# A minibinder against a GntR C-terminal domain

An arginine, long and positively charged, marks one edge of this binding site, beside a mostly helical surface rich in leucines. The target is a GntR C-terminal domain-containing protein from Streptomyces, and the binder is an 85-residue helical miniprotein.

Target sequence: MRLAETQDPAVLASLREHHRAMTTAVTADDPAELTAADMRFHETLVACLRNQRLERTSRTLLVETRMCLARLEGHYSMPQEAVDEHADIVGAIESADVTAVIKAVGDHMTNAAELLDRLHAQRTA

Starting binder: QTFLEVFRSMGVDEKYIEELAKVFRELAKFAINNDDDDEEDEAFYEKLERLRKLIEKMIRDGSPEIIPALAYLIFLDMIYEFIQQ

The predicted pose of the binder on its target:
Amino acid sequence: MRLAETQDPAVLASLREHHRAMTTAVTADDPAELTAADMRFHETLVACLRNQRLERTSRTLLVETRMCLARLEGHYSMPQEAVDEHADIVGAIESADVTAVIKAVGDHMTNAAELLDRLHAQRTA
Amino acid sequence: QTFLEVFRSMGVDEKYIEELAKVFRELAKFAINNDDDDEEDEAFYEKLERLRKLIEKMIRDGSPEIIPALAYLIFLDMIYEFIQQ
């Protein structure tokens, strides 16, 4: 169903491109591009649901997120481990293993929430 | 472990956490249960505007400015729970 839409070669190519952009941004020490590429990766996944309302909700939240991060002057930092999680998601999709995809995405979301919590704690310590 | 616990650890008022969860549930019902008409688009856009205003109010009331990113993660996690419906 939704997994079949992620098997579209154009979708897989887009995901690989956005992950590659994240890797390049880490190498170039470009946190603004790193954040933008991460957001494009997740928007591509949301688009696979083919639900305009979900896509618009995603876009609204991303706009608010970018506005807030711009005010923080790019202090948001993503470690290489988090970038590597995006490759794990792509690999699970390429394997067409629904259980692996759900696990990879779920683990990534949990790890991202814990990362935000740690970044917040560091700024208040 | 839950996203709600992360909000609490950041010092977000429980009333905002409850209101945010309610708005997300309402948005999910519009998005998942309906693919049909334009009249419901107005109701959907009103709920979406309420979400935006709630986030801005939380920040004005002293909640951390990374709250929108956490709200986005909750949205994505909620969507992936509905994939199998």

All structures and binding changes here were computed, not measured. Each step mutated the best design so far, called the template. Mutated positions belong to the binder, and the residues they touch belong to the target. Mutations came in groups, so explanations are inferences.

## The rim and the central helix

Step 1 made F44Y, I55L and L70Y. F44 had rested on the target's edge arginine, R53, while I55 grazed L61 and L70 grazed A113 and L116. Predicted affinity stayed about level, and the template was kept. The new tyrosines hydrogen-bonded to T57 and D117, but binder V6 and S9 let go of D117, perhaps cancelling the gain.

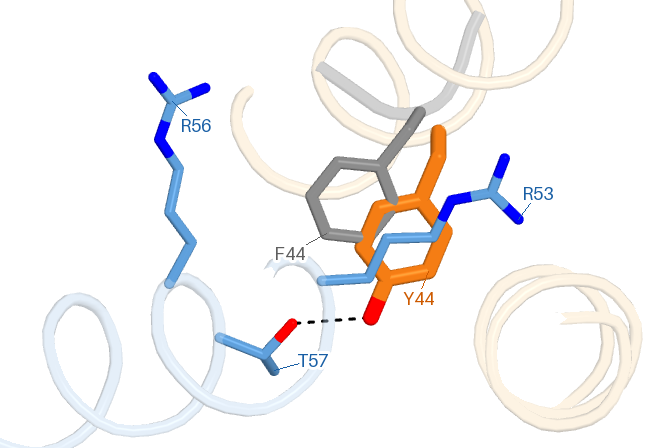
F44Y near target R53, R56 and T57, with the old side chain gray, the new one orange and target residues blue. The close-ups each come from a single predicted structure, whose polar contacts are dashed; some don't hold up in repeat predictions, and the text doesn't count them.

Step 2 introduced L48K and L76Q. L48 had lain against T57 and T60, and L76 against H42 and M109. The computed effect on binding was strongly negative, and no reliable pose emerged. Both leucines became polar, and polar groups are costly to bury without partners.

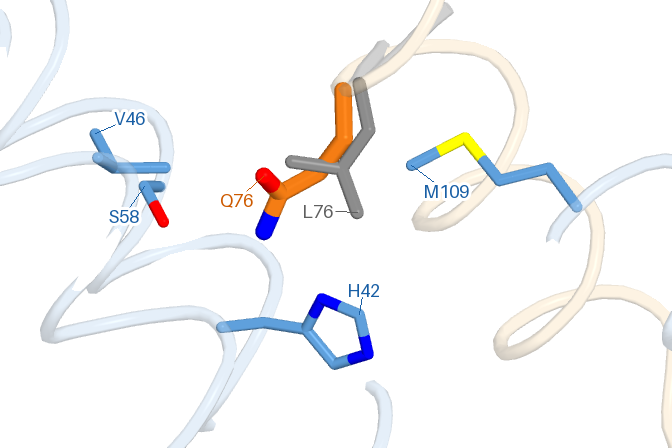
L76Q with target H42, V46, S58 and M109.

Step 3 combined V6N, A71W and F75W. V6 had touched D117, A71 had brushed L61, and F75 had nestled among L54, T57, S58 and L61. The modelled interaction suffered, and the binder's placement became uncertain. The tryptophans may have been too bulky for this closely packed face.

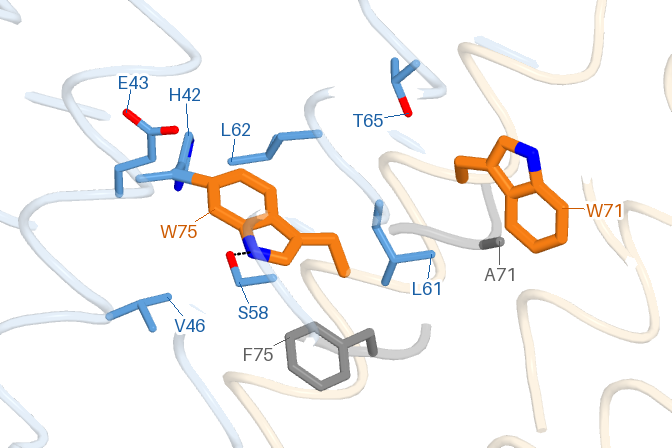
F75W and A71W near target H42, V46, S58, L61 and L62.

Step 4 tried F44V, Y72F and L73Y. F44 had covered R53, Y72 had hydrogen-bonded to S58 beside L61 and L62, and L73 had met A112, A113 and L116. This variant was predicted to underperform the template and had no dependable pose. A smaller side chain at 44, a missing hydroxyl at 72 or crowding at 73 could each have contributed.

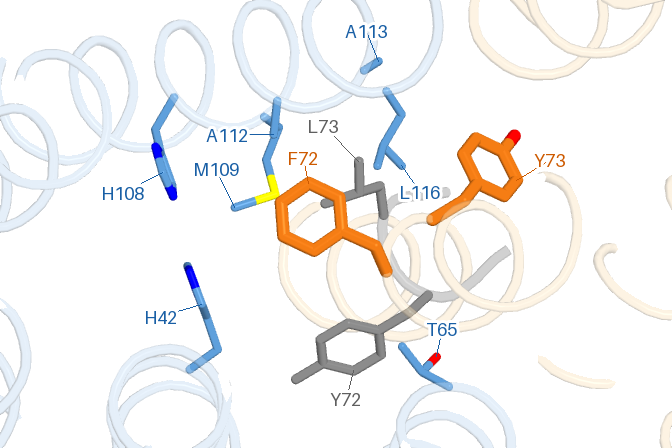
Y72F and L73Y, laid onto the earlier design's pose, near target H42, T65, H108, A112 and L116.

## Facing R53 and R56

Step 5 made N34D, D41E and D77E. D41 had formed a salt bridge with R53, while N34 only skimmed R53 and D77 skimmed M109. The predicted grip was tighter, and this became the template. Glutamate's extra methylene apparently let E41 reach both R53 and R56, and E77 settled against M109. The whole pose also shifted, so later contacts differed from the starting ones.

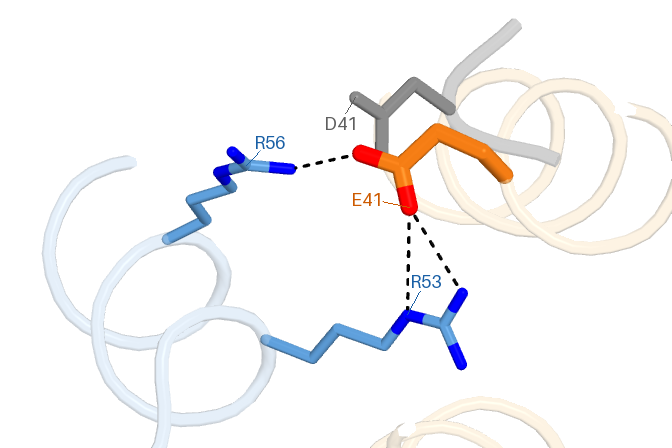
D41E with target R53 and R56.

Step 6 brought D35S, E40S and F44Y. D35 had made a backbone hydrogen bond with R53, E40 had grazed it, and F44 had leaned on R53 and R56. Predicted affinity fell, with no trustworthy pose. Removing acids near the arginines probably weakened the electrostatic attraction.

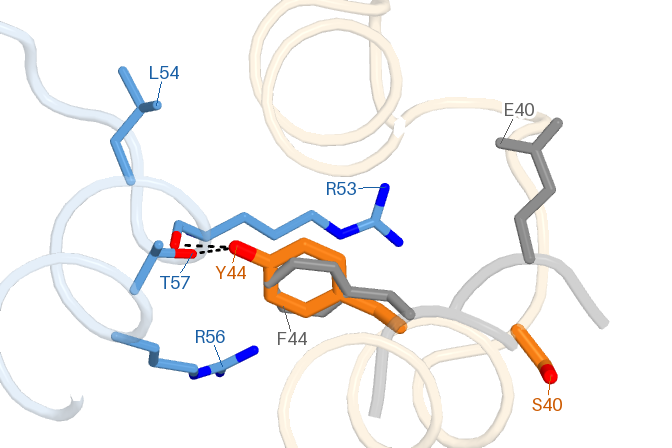
F44Y and E40S near target R53, L54, R56 and T57.

## The groove and its borders

Step 7 paired L48Y with Y80S. L48 had sat on R56, T57 and T60, and Y80 had spread across I102, V105, G106 and M109. The computed outcome was sharply negative, leaving the pose unresolved. Serine could hardly cover that nonpolar patch, and tyrosine may have crowded position 48.

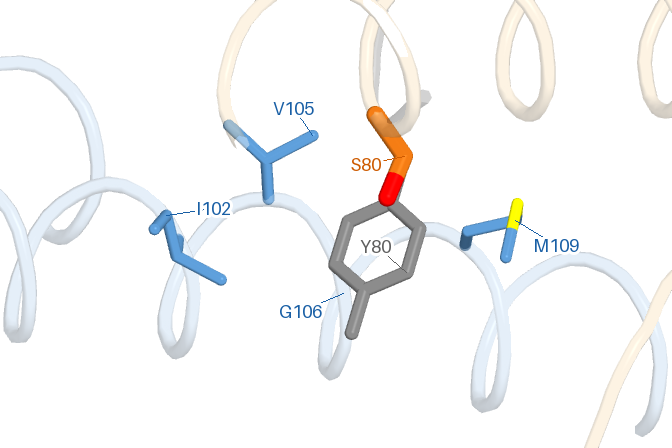
Y80S with target I102, V105, G106 and M109.

Step 8 introduced P64V and Y72G. P64 had touched target L72, while binder Y72 now lay against D38, H42 and A112 and hydrogen-bonded to H108. The modelled interaction suffered badly, and no clear pose remained. Glycine likely emptied this polar pocket and loosened the binder's helix.

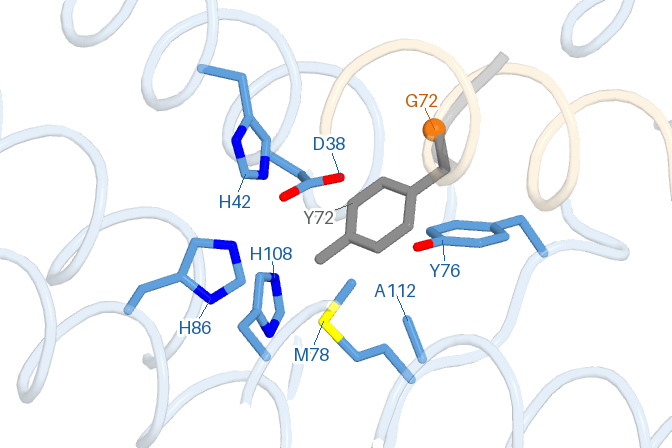
Y72G near target D38, H42, H108 and A112.

Step 9 combined A31I, P68G and L70F. A31 had touched L54 and made a backbone hydrogen bond with N51, P68 had rested on L69, and L70 had no lasting partner. The variant was predicted to outperform the template by a wide margin, and replaced it. I31 kept alanine's contacts and added R53 and T57, plausibly filling spare room. The backbones of binder G68 and Y72 hydrogen-bonded to T65, suggesting a closer approach without proline. F70 still had no regular contact.

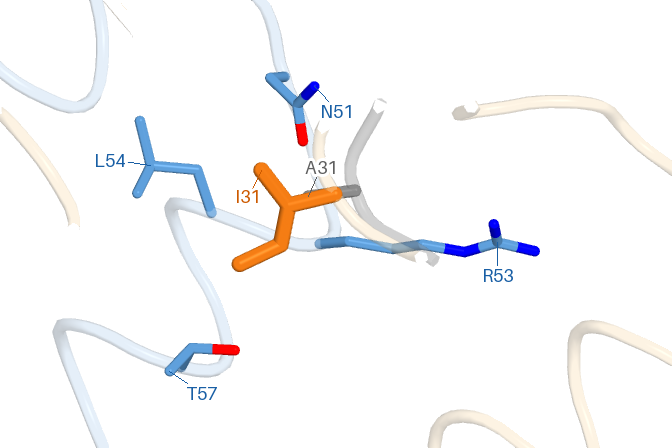
A31I with target N51, R53, L54 and T57.

Step 10 tried E56Y, P64W and F82W. E56 had sat near the like-charged E64, P64 against R71, and F82 on L49, N51 and L54. The predicted grip was far looser, with no credible pose. Any relief of charge repulsion was apparently outweighed, perhaps by the bulk of the new rings.

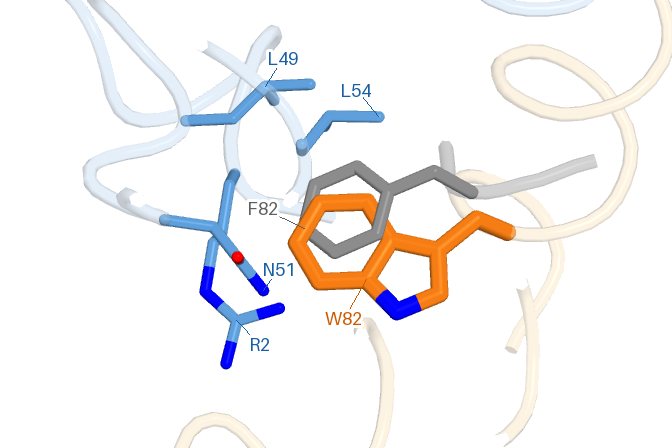
F82W near target L49, N51 and L54.

Step 11 made I67A, L76D and I79Y. I67 had no consistent partner, L76 had lain on H108 and M109, and I79 on V46. Predicted affinity dropped steeply. D76 hydrogen-bonded to H42 and Y79 reached L45, V46, L49 and V105, but binder I83 lost L49 and V101. The new contacts probably could not repay the cost of burying a charge and displacing a neighbor.

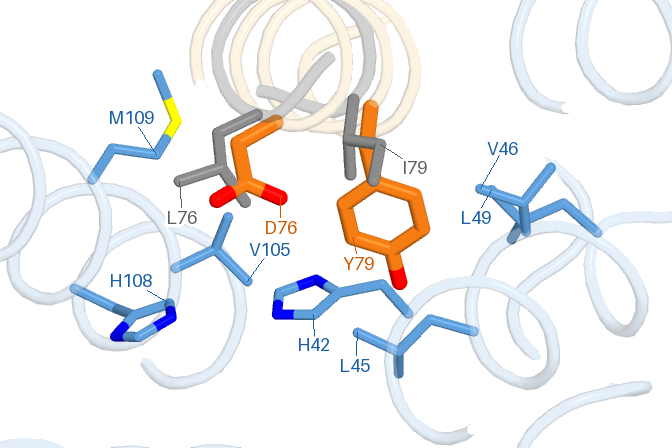
I79Y and L76D near target H42, L45, V46, L49, V105 and M109.

## The L116 flank and the adjoining groove

Step 12 brought E5R, F44Y and A69R. E5 had no stable contact, F44 lay on R53 and R56, and A69 just reached L116. The computed effect was positive, and the variant became the template. R5 formed a salt bridge with D117, a natural partner after the charge reversal. R69 stretched along target Y76, L115, L116 and L119 and hydrogen-bonded to the backbone of S77. Y44 hydrogen-bonded to T57 and the backbone of R53. F44Y had now appeared in level, worse and better variants, so its own contribution remained unclear.

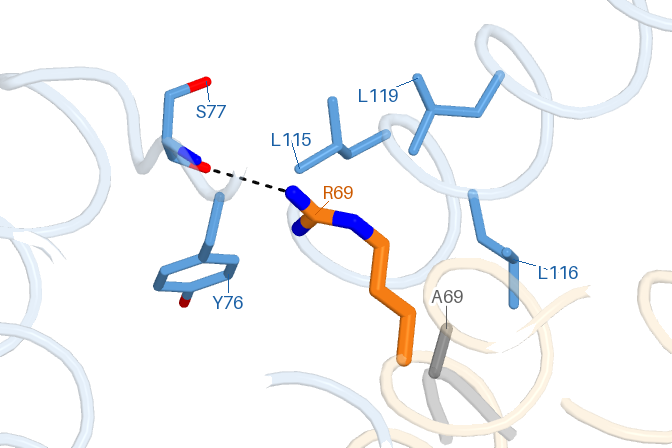
A69R with target Y76, S77, L115, L116 and L119.

Step 13 introduced R5N, R69N and E77S. R5 had paired with D117, R69 had spanned the patch around L116, and E77 had touched M109. The modelled interaction suffered greatly. N5 lost the salt bridge, N69 kept only L116, and S77 scarcely reached M109. All were shorter, suggesting that reach mattered alongside charge.

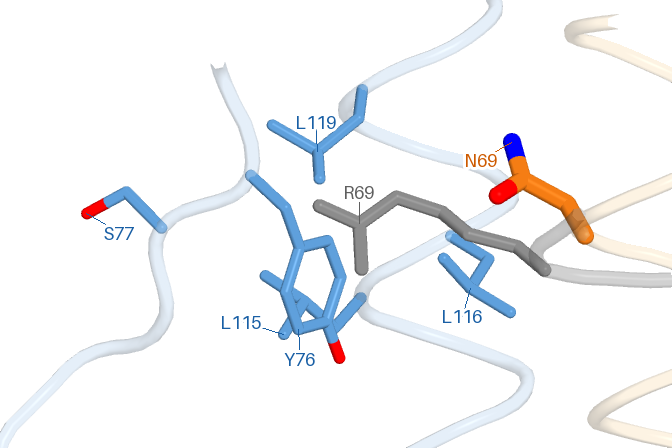
R69N with target Y76, S77, L115, L116 and L119.

Step 14 combined I66K, F75S and L76N. I66 had met L116, F75 had filled the space among H42, V46, S58, L61 and L62, and L76 had touched H108 and M109. The variant was predicted to fall far short of the template, and its pose was indeterminate. Polar replacements likely dismantled the hydrophobic center.

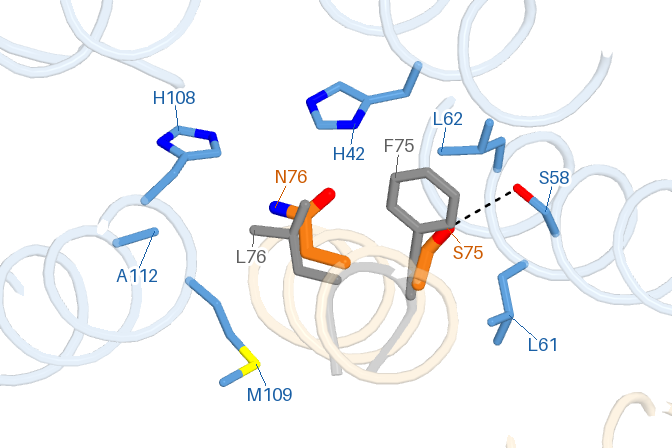
F75S and L76N near target H42, S58, L61, L62, H108 and M109.

Step 15 paired M10F with G62Q. M10 had rested on L116 and H120, while G62, in a loop, had no persistent contact. The predicted grip tightened, and this became the template. F10 kept methionine's partners and added R123, to which Q62 hydrogen-bonded. Extending the interface to that arginine probably helped, although binder R69 lost S77 and L119.

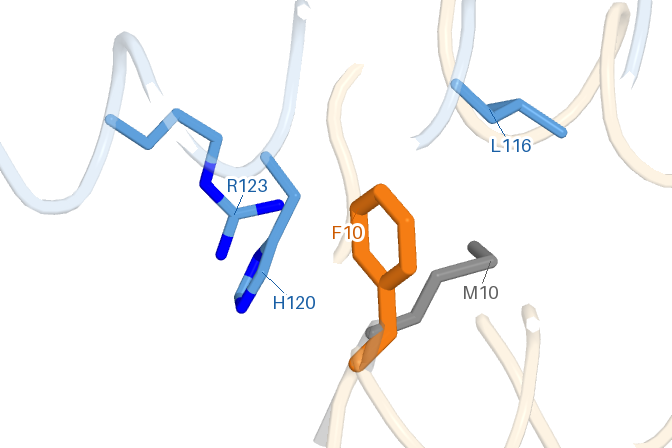
M10F with target L116, H120 and R123.

## Around L49 and V105

Step 16 made A71I, I79V and I83M. A71 had touched E64, I79 had met V46 and L54, and I83 had sat among L3, L49, I102 and V105. Predicted affinity stayed about level, so the template was retained. I71 added L61 and M83 added M1, while V79 only brushed its neighbors. These modest nonpolar exchanges may have balanced out.

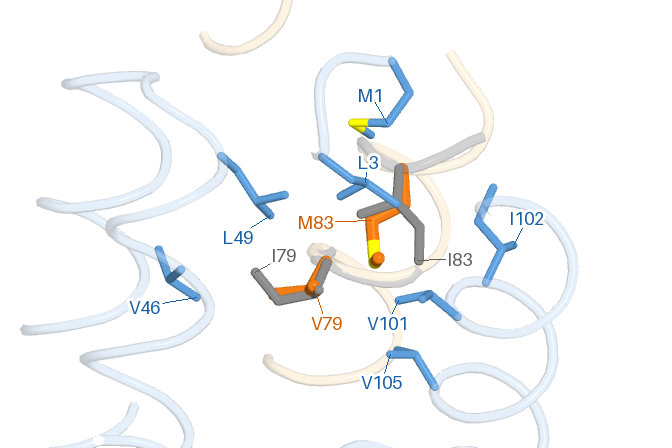
I83M and I79V near target M1, L3, V46, L49, I102 and V105.

## The assembled interface

The best design came from step 15 and carried the mutations of steps 5, 9, 12 and 15. It was predicted to bind far better than the starting binder, with a well-defined pose.

Final binder: QTFLRVFRSFGVDEKYIEELAKVFRELAKFIINDDDDDEEEEAYYEKLERLRKLIEKMIRDQSPEIIGRFAYLIFLEMIYEFIQQ

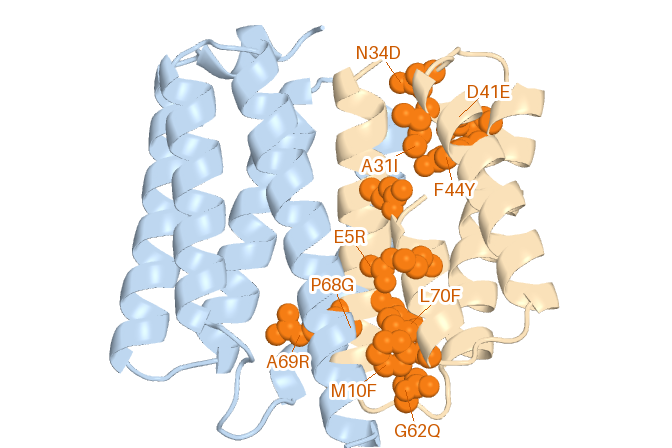
The final complex, with the target pale blue, the binder pale orange and side chains that differ from the start as orange spheres.

## What this target wants

The predictions favor a largely hydrophobic central helix, with binder L73, F75, L76, I79, Y80, F82 and I83 covering the groove lined by target V46, L49, L61, V105 and M109. Binder Y72 adds a ring that both packs and hydrogen-bonds among target D38, H42 and H108.

At the target's R53 and R56 edge, they favor acids at binder 34 and 41, isoleucine at 31, an aromatic at 44 and leucine at 48. On the opposite flank, they favor arginine at binder 5 for target D117, a long side chain at 69 over L116, and phenylalanine at 10 with glutamine at 62 toward R123. Binder glycine at 68 accompanied the largest predicted gain, near target T65.

They argue against polar residues at binder 76, shrinking 72, 75 or 80, stripping acids from the arginine edge, and crowding the interface with tryptophan. Because no mutation was tested alone, these preferences describe combinations more securely than individual residues.